The target is 5-formyltetrahydrofolate cyclo-ligase from Desulfonatronum.

Target sequence: MDKAALRRGLRVRREASAAAPAVHELIHHQVRGLPEWARILGGSRTVLVYLPLPGEVDTWPLIRELWGRGARTLAPCCCPERSGEMDFLEFQSADELVPGRYDILEPDRQICRLCAPRDADAVLVPALAFDRDGYRLGFGGGYYDRLLSRLDPHILAIGLTFHDTLLDRLPREAHDQPVRVVCTERETIRPQR

Starting nanobody, numbered sequentially along the chain: QVKLQESGGGLVQPGGSLRLSCASSVPISSFDVNGWYRQAPGKQRELVAGISAEGFTVYADSVKGRFTISRDDAKNTVFLQMNSLTTEDTAVYYCNAETYVGRIETRYWGQGTQVTVSS

Predicted structure:
Amino acid sequence: MDKAALRRGLRVRREASAAAPAVHELIHHQVRGLPEWARILGGSRTVLVYLPLPGEVDTWPLIRELWGRGARTLAPCCCPERSGEMDFLEFQSADELVPGRYDILEPDRQICRLCAPRDADAVLVPALAFDRDGYRLGFGGGYYDRLLSRLDPHILAIGLTFHDTLLDRLPREAHDQPVRVVCTERETIRPQR
Amino acid sequence: QVKLQESGGGLVQPGGSLRLSCASSVPISSFDVNGWYRQAPGKQRELVAGISAEGFTVYADSVKGRFTISRDDAKNTVFLQMNSLTTEDTAVYYCNAETYVGRIETRYWGQGTQVTVSS
Repeated sequence: MDKAALRRGLRVRREASAAAPAVHELIHHQVRGLPEWARILGGSRTVLVYLPLPGEVDTWPLIRELWGRGARTLAPCCCPERSGEMDFLEFQSADELVPGRYDILEPDRQICRLCAPRDADAVLVPALAFDRDGYRLGFGGGYYDRLLSRLDPHILAIGLTFHDTLLDRLPREAHDQPVRVVCTERETIRPQR
Repeated sequence: QVKLQESGGGLVQPGGSLRLSCASSVPISSFDVNGWYRQAPGKQRELVAGISAEGFTVYADSVKGRFTISRDDAKNTVFLQMNSLTTEDTAVYYCNAETYVGRIETRYWGQGTQVTVSS
């Protein structure tokens, strides 16, 4: 399996799209077009979000919209006691974030409340790539496959990627968990109704 | 300490060619991605070309077919061959290298080399 080489190629592929604000705005429009997203905004709902790093789809406009509509947002922290697992903490502003492991921002455990991810209505899922069957190529830790395997199947998992990193088919392993929806700047894909 | 040094810039007439070089103080095989960016006066720095360790490439639309990025691991050097230059290509060109640990990106930049296309 040459996933490391595939990851390096995908990092090159995404560079121009990731640097273009208009591309991210089009992805946000695709998310906002989901009937499920409208229901989240219309009620007191909870969304698991990721805090975007350079090269990833920018979730901040979606996070701010959720806050403006009274939705709760949970962001991940790596669990130091359980390798490959994430805790989720509720946060209400960027001021509640601190540098964590590897200087990645995460909610401050001293002020933010630990929450069960199973209570979420949706999860925004990052990756280097998705395929048209909803499988993803992540960053090698297996965090989102483990998360998705523990969530209620009815929770809306939304994969966010660029058109240039949406592939026809990715290498798969038996434990890999697909998302139900993938949004790019050009299309929304629903691999399994 | 990673150091990147560009060379090969200068003044060239429209239609001409230049070859930029980026020498690295460490083996370029230690980087995940290498690239060239440019910044014209009053504009934001923009990607020109990128190359992975395995040779996958990307080009900005404005340079496709005219520019070629390449790497020579034995010389620890990344190149940008620029053909059919126009005045729109006038900019400072920066060499770039990237490493990743999981999601974490670290970028290294050269000092830049001026390319001026003028009749």

All structures and binding outcomes described here are computational predictions, and none has been measured.

Trial 1 makes two mutations in the starting nanobody, V33→I in CDR1 and E105→Q in CDR3. V33 rests against target V12, while E105 lies near the similarly charged target E15. Predicted affinity increases greatly, and both mutations are carried forward. I33 extends to target R11 and E15 as well as V12, and Q105 only grazes target E15 and P54. Fuller packing and relief of charge repulsion are both plausible causes, which this trial cannot separate.

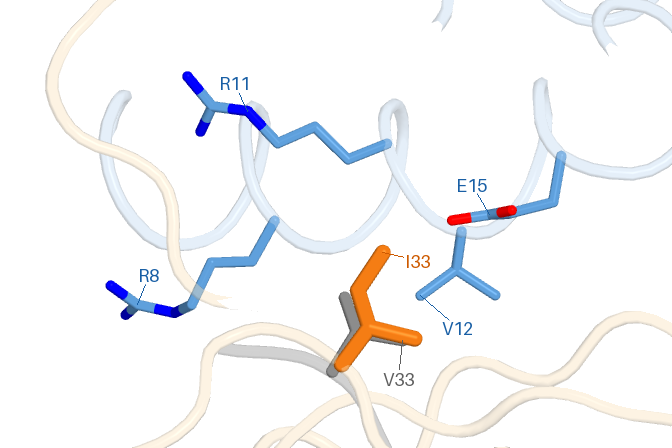
V33→I beside target R8, R11, V12 and E15, with the old side chain in gray, the new one in orange and target residues in blue. In every panel, a dashed line is a polar contact in that particular model; the text goes by what most predictions agree on, which may be fewer bonds.

Trial 2 applies I33→L to the best design so far, in which I33 touches target R11, V12 and E15. The variant is inferior by the score, and isoleucine stays. L33 retains only the V12 contact. Leucine is the same size but branches farther from the backbone, a shape that probably fits this helix surface less well.

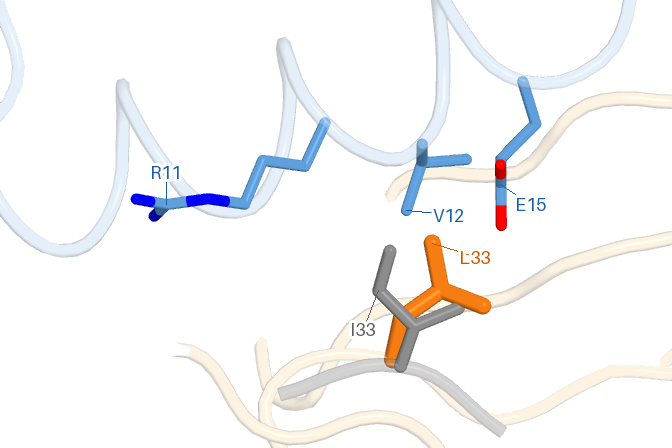
I33→L with target R11, V12 and E15.

Trial 3 combines G102→D and R103→K in CDR3. The G102 backbone hydrogen-bonds to target R11. R103 forms a salt bridge with target E56, hydrogen-bonds to the backbone of target L51 and lies against target L53 and F139. By the model, the variant is far less likely to bind, and it is discarded. It cannot be placed reliably on the target, so its contacts are unknown. Lysine may fail to reproduce arginine's spread of hydrogen bonds, but the aspartate could also be responsible.

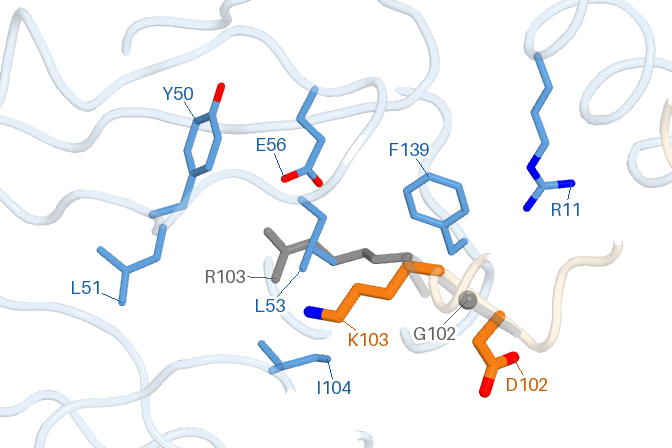
G102→D and R103→K with target R11, Y50, L51, L53, E56, I104 and F139.

Trial 4 reverses a charge in CDR3 with E98→K. The original glutamate sits close to target E15, acid beside acid. This mutation is predicted to boost binding and joins the best design so far. K98 forms a salt bridge with E15, while binder R107 loses its own. Turning a repulsion into an attraction apparently outweighs that loss.

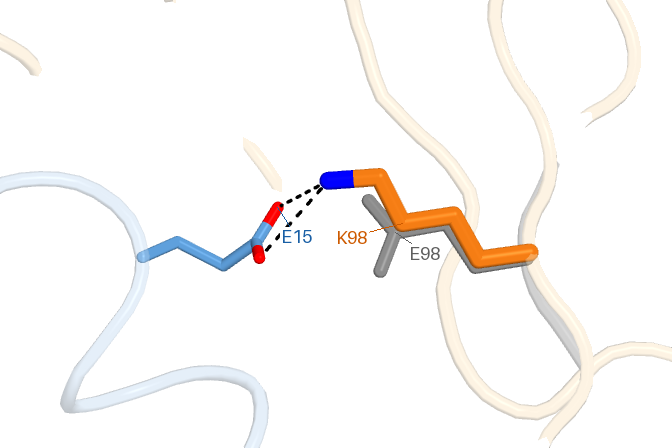
E98→K with target E15.

In trial 5, F56→V replaces a CDR2 aromatic ring that contacts target M1 and G9. Predicted affinity increases, so the valine is kept. V56 gives up M1 but meets target G9, V12 and R13, and binder S52 comes into contact with target R8. The compact side chain probably lets CDR2 settle closer to the helix, where G9 leaves a shallow hollow.

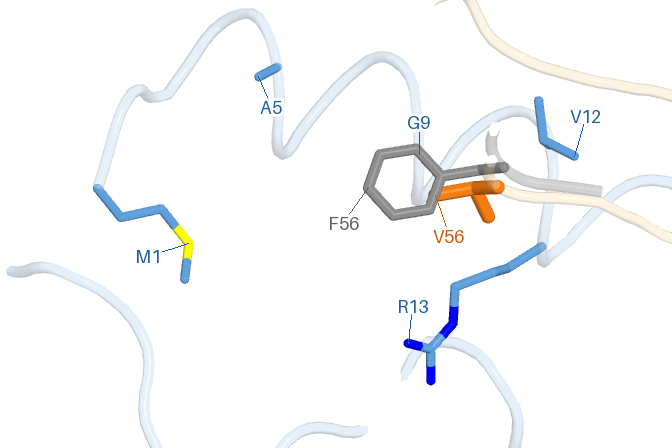
F56→V with target M1, A5, G9, V12 and R13.

Trial 6 pairs S52→D in CDR2 with R103→I. S52 rests against target R8, and R103 bonds to target L51 and E56 while touching L53 and F139. The pair is predicted to diminish binding sharply and is dropped. I103 makes nonpolar contacts with target L53, I104 and F139, but cannot form either polar bond. D52 touches target V12 instead of R8, and binder E54 and V56 lose target A5 and G9, respectively. Disruption in either loop could account for the decline.

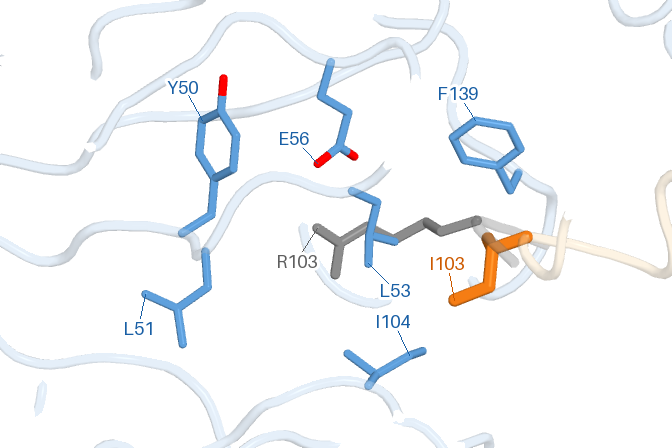
R103→I with target Y50, L51, L53, E56, I104 and F139.

Trial 7 introduces I104→P in the binder's CDR3, where the isoleucine lies against target Y102 and the target's own I104. The result is far inferior by the score and is not retained. Proline touches the same residues, so the contacts alone do not explain the loss. Its ring restricts the backbone and removes an amide hydrogen, which may strain the loop next to binder R103.

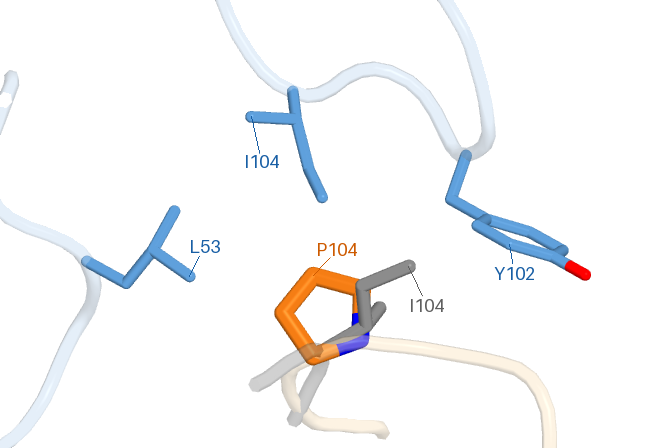
Binder I104→P with target L53, Y102 and I104.

Trial 8 tests G50→Y at a CDR2 position that only brushes target V12. Predicted affinity is essentially unchanged, and the best design so far keeps its glycine. Y50 gains contact with target V12 and E15, but the hydrogen bond from binder framework residue Y37 to E15 disappears. The gain and the loss may cancel.

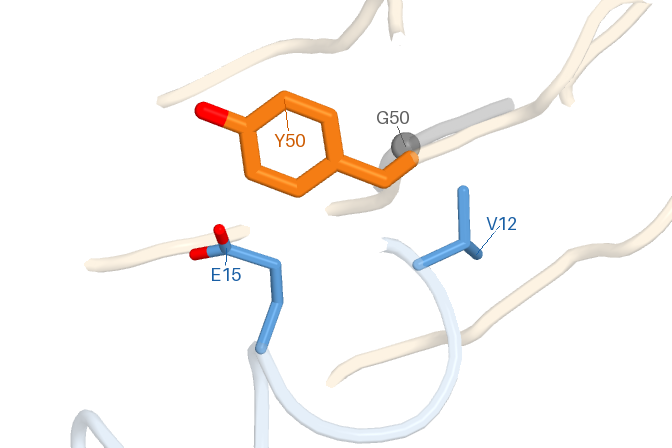
G50→Y with target V12 and E15.

Trial 9 makes the single mutation R103→F, replacing the arginine that bonds to target E56 and the L51 backbone and lies along L53 and F139. The model rates this variant less likely to bind, and arginine remains. F103 contacts target L53, I104 and F139, with no salt bridge or hydrogen bond. The pocket thus appears to favor a side chain that serves its polar groups as well as its hydrophobic walls.

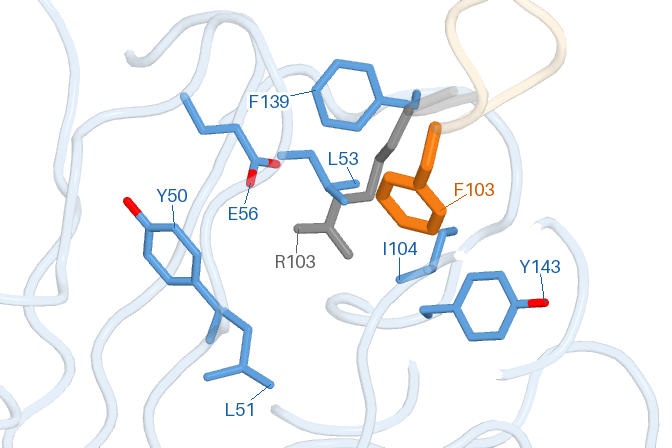
R103→F with target Y50, L51, L53, E56, I104, F139 and Y143.

Trial 10 combines S52→R in CDR2 with Y100→G in CDR3. S52 touches target R8, and the Y100 ring lies against target R11. Predicted affinity decreases steeply, and neither mutation is kept. The model finds no dependable binding arrangement. A long, positive side chain may be crowded and repelled beside R8, while glycine removes the ring and loosens the loop. Their separate effects are unknown.

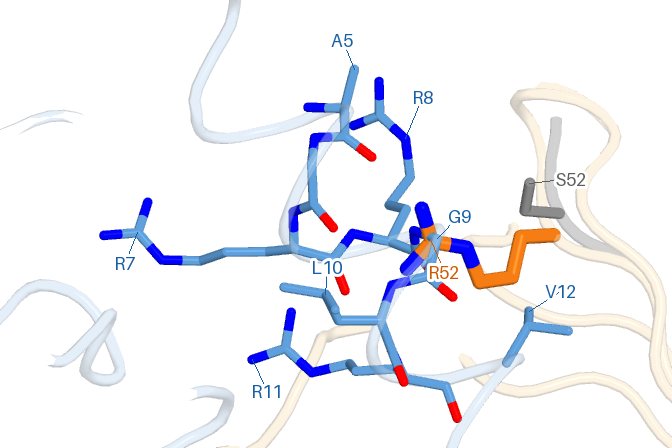
S52→R, with the variant laid onto the earlier design's pose, beside target residues A5 through V12.

In trial 11, Y100→F accompanies R103→A. Y100 contacts target R11, and R103 engages target L51, L53, E56 and F139. Together the mutations are predicted to diminish binding, and they are set aside. F100 preserves the R11 contact, whereas A103 reaches only F139. The lost arginine interactions are the likelier cause, consistent with trial 9, although a role for the tyrosine hydroxyl is not excluded.

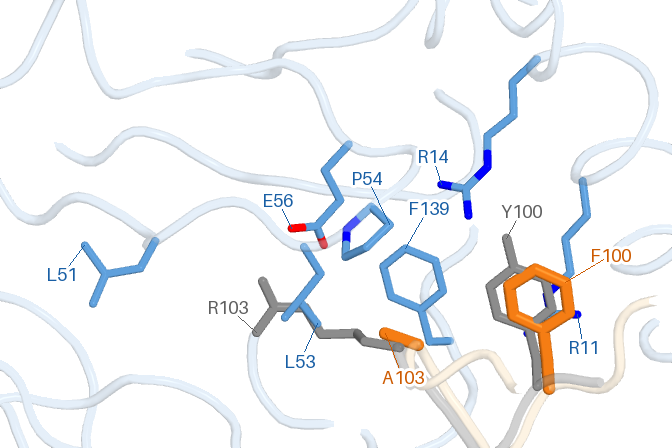
Y100→F and R103→A with target R11, R14, L51, L53, P54, E56 and F139.

Trial 12 restores the starting residue with I33→V, shortening a side chain that touches target R11, V12 and E15. The variant is about equal by the score, and I33 stays. V33 holds R11 and V12 but loses E15, and binder Y37 no longer hydrogen-bonds to E15. Either β-branched residue therefore seems adequate. This hints that E105→Q supplied much of the gain in trial 1, although the surrounding design has since changed.

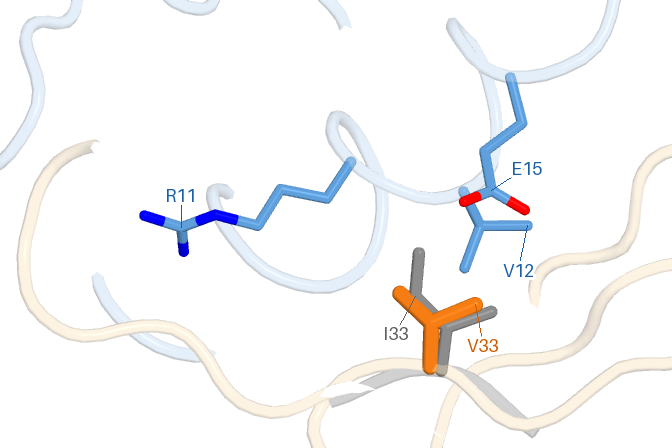
I33→V with target R11, V12 and E15.

Trial 13 makes two CDR2 mutations, E54→I and T57→S. E54 touches target A5 and forms a salt bridge with target R8, while T57 has only marginal contact with target V12. Predicted affinity decreases, and the pair is not adopted. I54 merely skims target A5, R8 and G9, S57 has no persistent contact, and binder S52 gains one with V12. The missing salt bridge is the most plausible explanation.

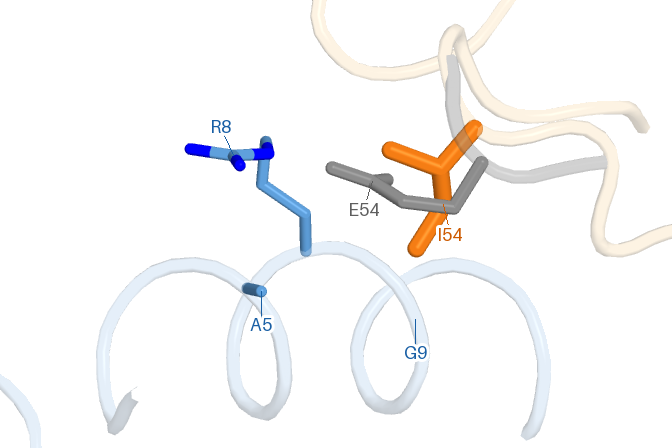
E54→I with target A5, R8 and G9.

Trial 14 couples V56→Y with Y100→T. V56 sits against target G9, V12 and R13, and Y100 against target R11. By the model, this variant is much less likely to bind, so both mutations are dropped. The predicted complex is too uncertain to assign contacts. A ring at position 56 may hold CDR2 off the helix, and threonine may cover R11 poorly, but neither effect is isolated.

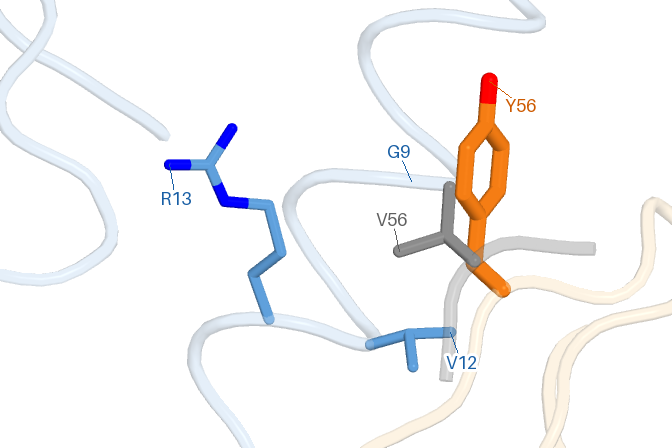
V56→Y with target G9, V12 and R13.

Trial 15 examines T57→S alone, at a position that grazes target V12. Predicted affinity stays about the same, and threonine is retained. S57 makes similarly faint contact, suggesting that the methyl group contributes little. This points to E54→I as the main cause of the decrease in trial 13.

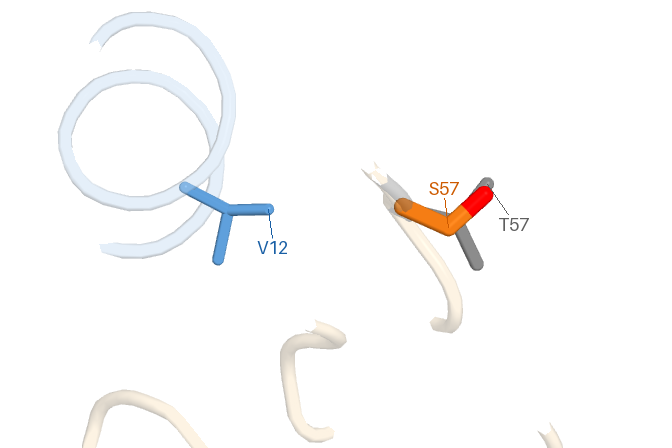
T57→S with target V12.

Trial 16 uses K98→N to replace the lysine that forms a salt bridge with target E15. The variant is inferior by the score, and K98 remains. N98 hydrogen-bonds to E15, and binder R107 recovers its salt bridge to that residue. These evidently do not compensate. Lysine ranks above both the acidic and the neutral alternative, probably because it places a positive charge directly at E15.

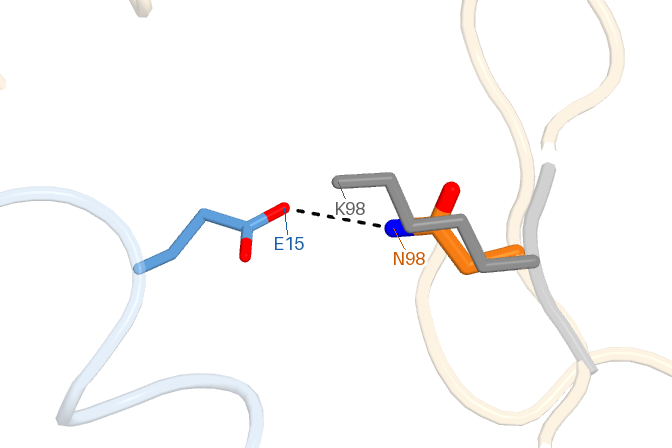
K98→N with target E15.

In trial 17, G102→R adds a long side chain to the CDR3 residue whose backbone hydrogen-bonds to target R11. The mutation is predicted neither to boost nor to diminish binding appreciably, and it is not carried forward. R102 preserves the hydrogen bond and adds no steady contact. The interaction seems to depend on the main chain without requiring glycine, so the presence of a side chain here is unlikely by itself to explain trial 3.

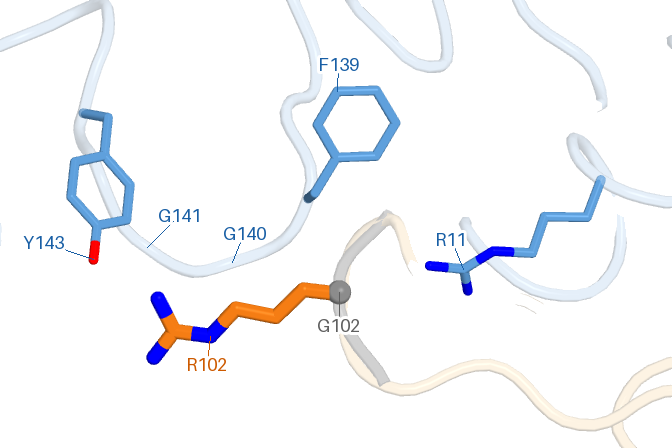
G102→R with target R11, F139, G140, G141 and Y143.

Trial 18 combines E54→D and V56→H in CDR2. E54 contacts target A5 and pairs with R8, while V56 touches target G9, V12 and R13. Predicted affinity decreases, leaving the best design so far unchanged. D54 keeps the salt bridge but loses A5, H56 touches only G9, and binder S52 loses target R8. Poorer packing along the helix is the likely reason, and either mutation could contribute.

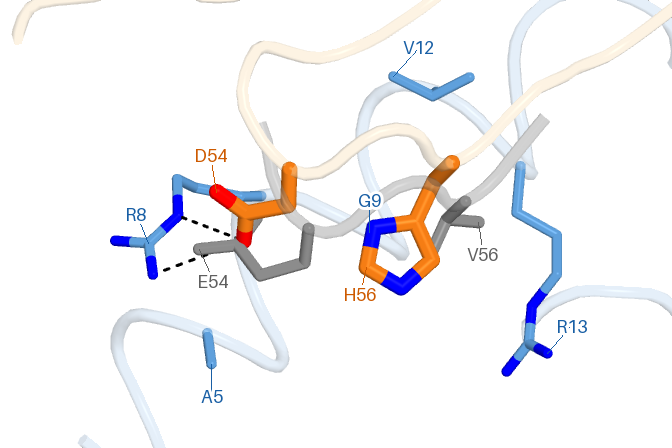
E54→D and V56→H with target A5, R8, G9, V12 and R13.

The best design overall is the one from trial 5, carrying V33→I, F56→V, E98→K and E105→Q. Its predicted affinity is far higher than that of the starting nanobody, and its interface is modelled with confidence.

Final sequence: QVKLQESGGGLVQPGGSLRLSCASSVPISSFDINGWYRQAPGKQRELVAGISAEGVTVYADSVKGRFTISRDDAKNTVFLQMNSLTTEDTAVYYCNAKTYVGRIQTRYWGQGTQVTVSS

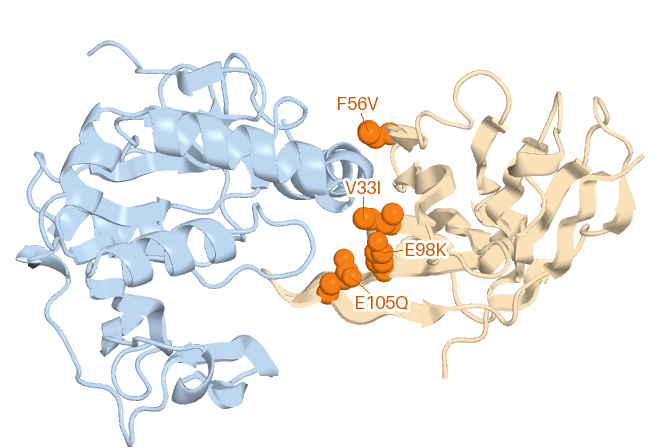
The whole final complex, with the target in pale blue, the binder in pale orange and the side chains that differ from the start as orange spheres.

The predictions favor a binder that matches the charges along the target helix from A5 to A16. Target E15 is best met by lysine at binder position 98, with neutral glutamine at 105, and target R8 by glutamate at 54. Around target G9 and V12, compact β-branched side chains do well: isoleucine or valine at binder position 33 and valine at 56. Target R11 is met by a backbone hydrogen bond from binder position 102 and an aromatic ring at 100, although the ring's importance is inferred only from paired mutations.

Beyond the helix, the predictions favor arginine at binder position 103, which bonds to target E56 and the L51 backbone while lying against L53 and F139. Isoleucine at binder position 104 covers target Y102 and I104. Changes to avoid are acidic residues facing target E15 and, in the binder, leucine at 33, bulky rings at 56, proline at 104, and loss of the glutamate at 54 or the arginine at 103. The substitutions tried singly at binder positions 50, 57 and 102 are tolerated but offer no predicted gain.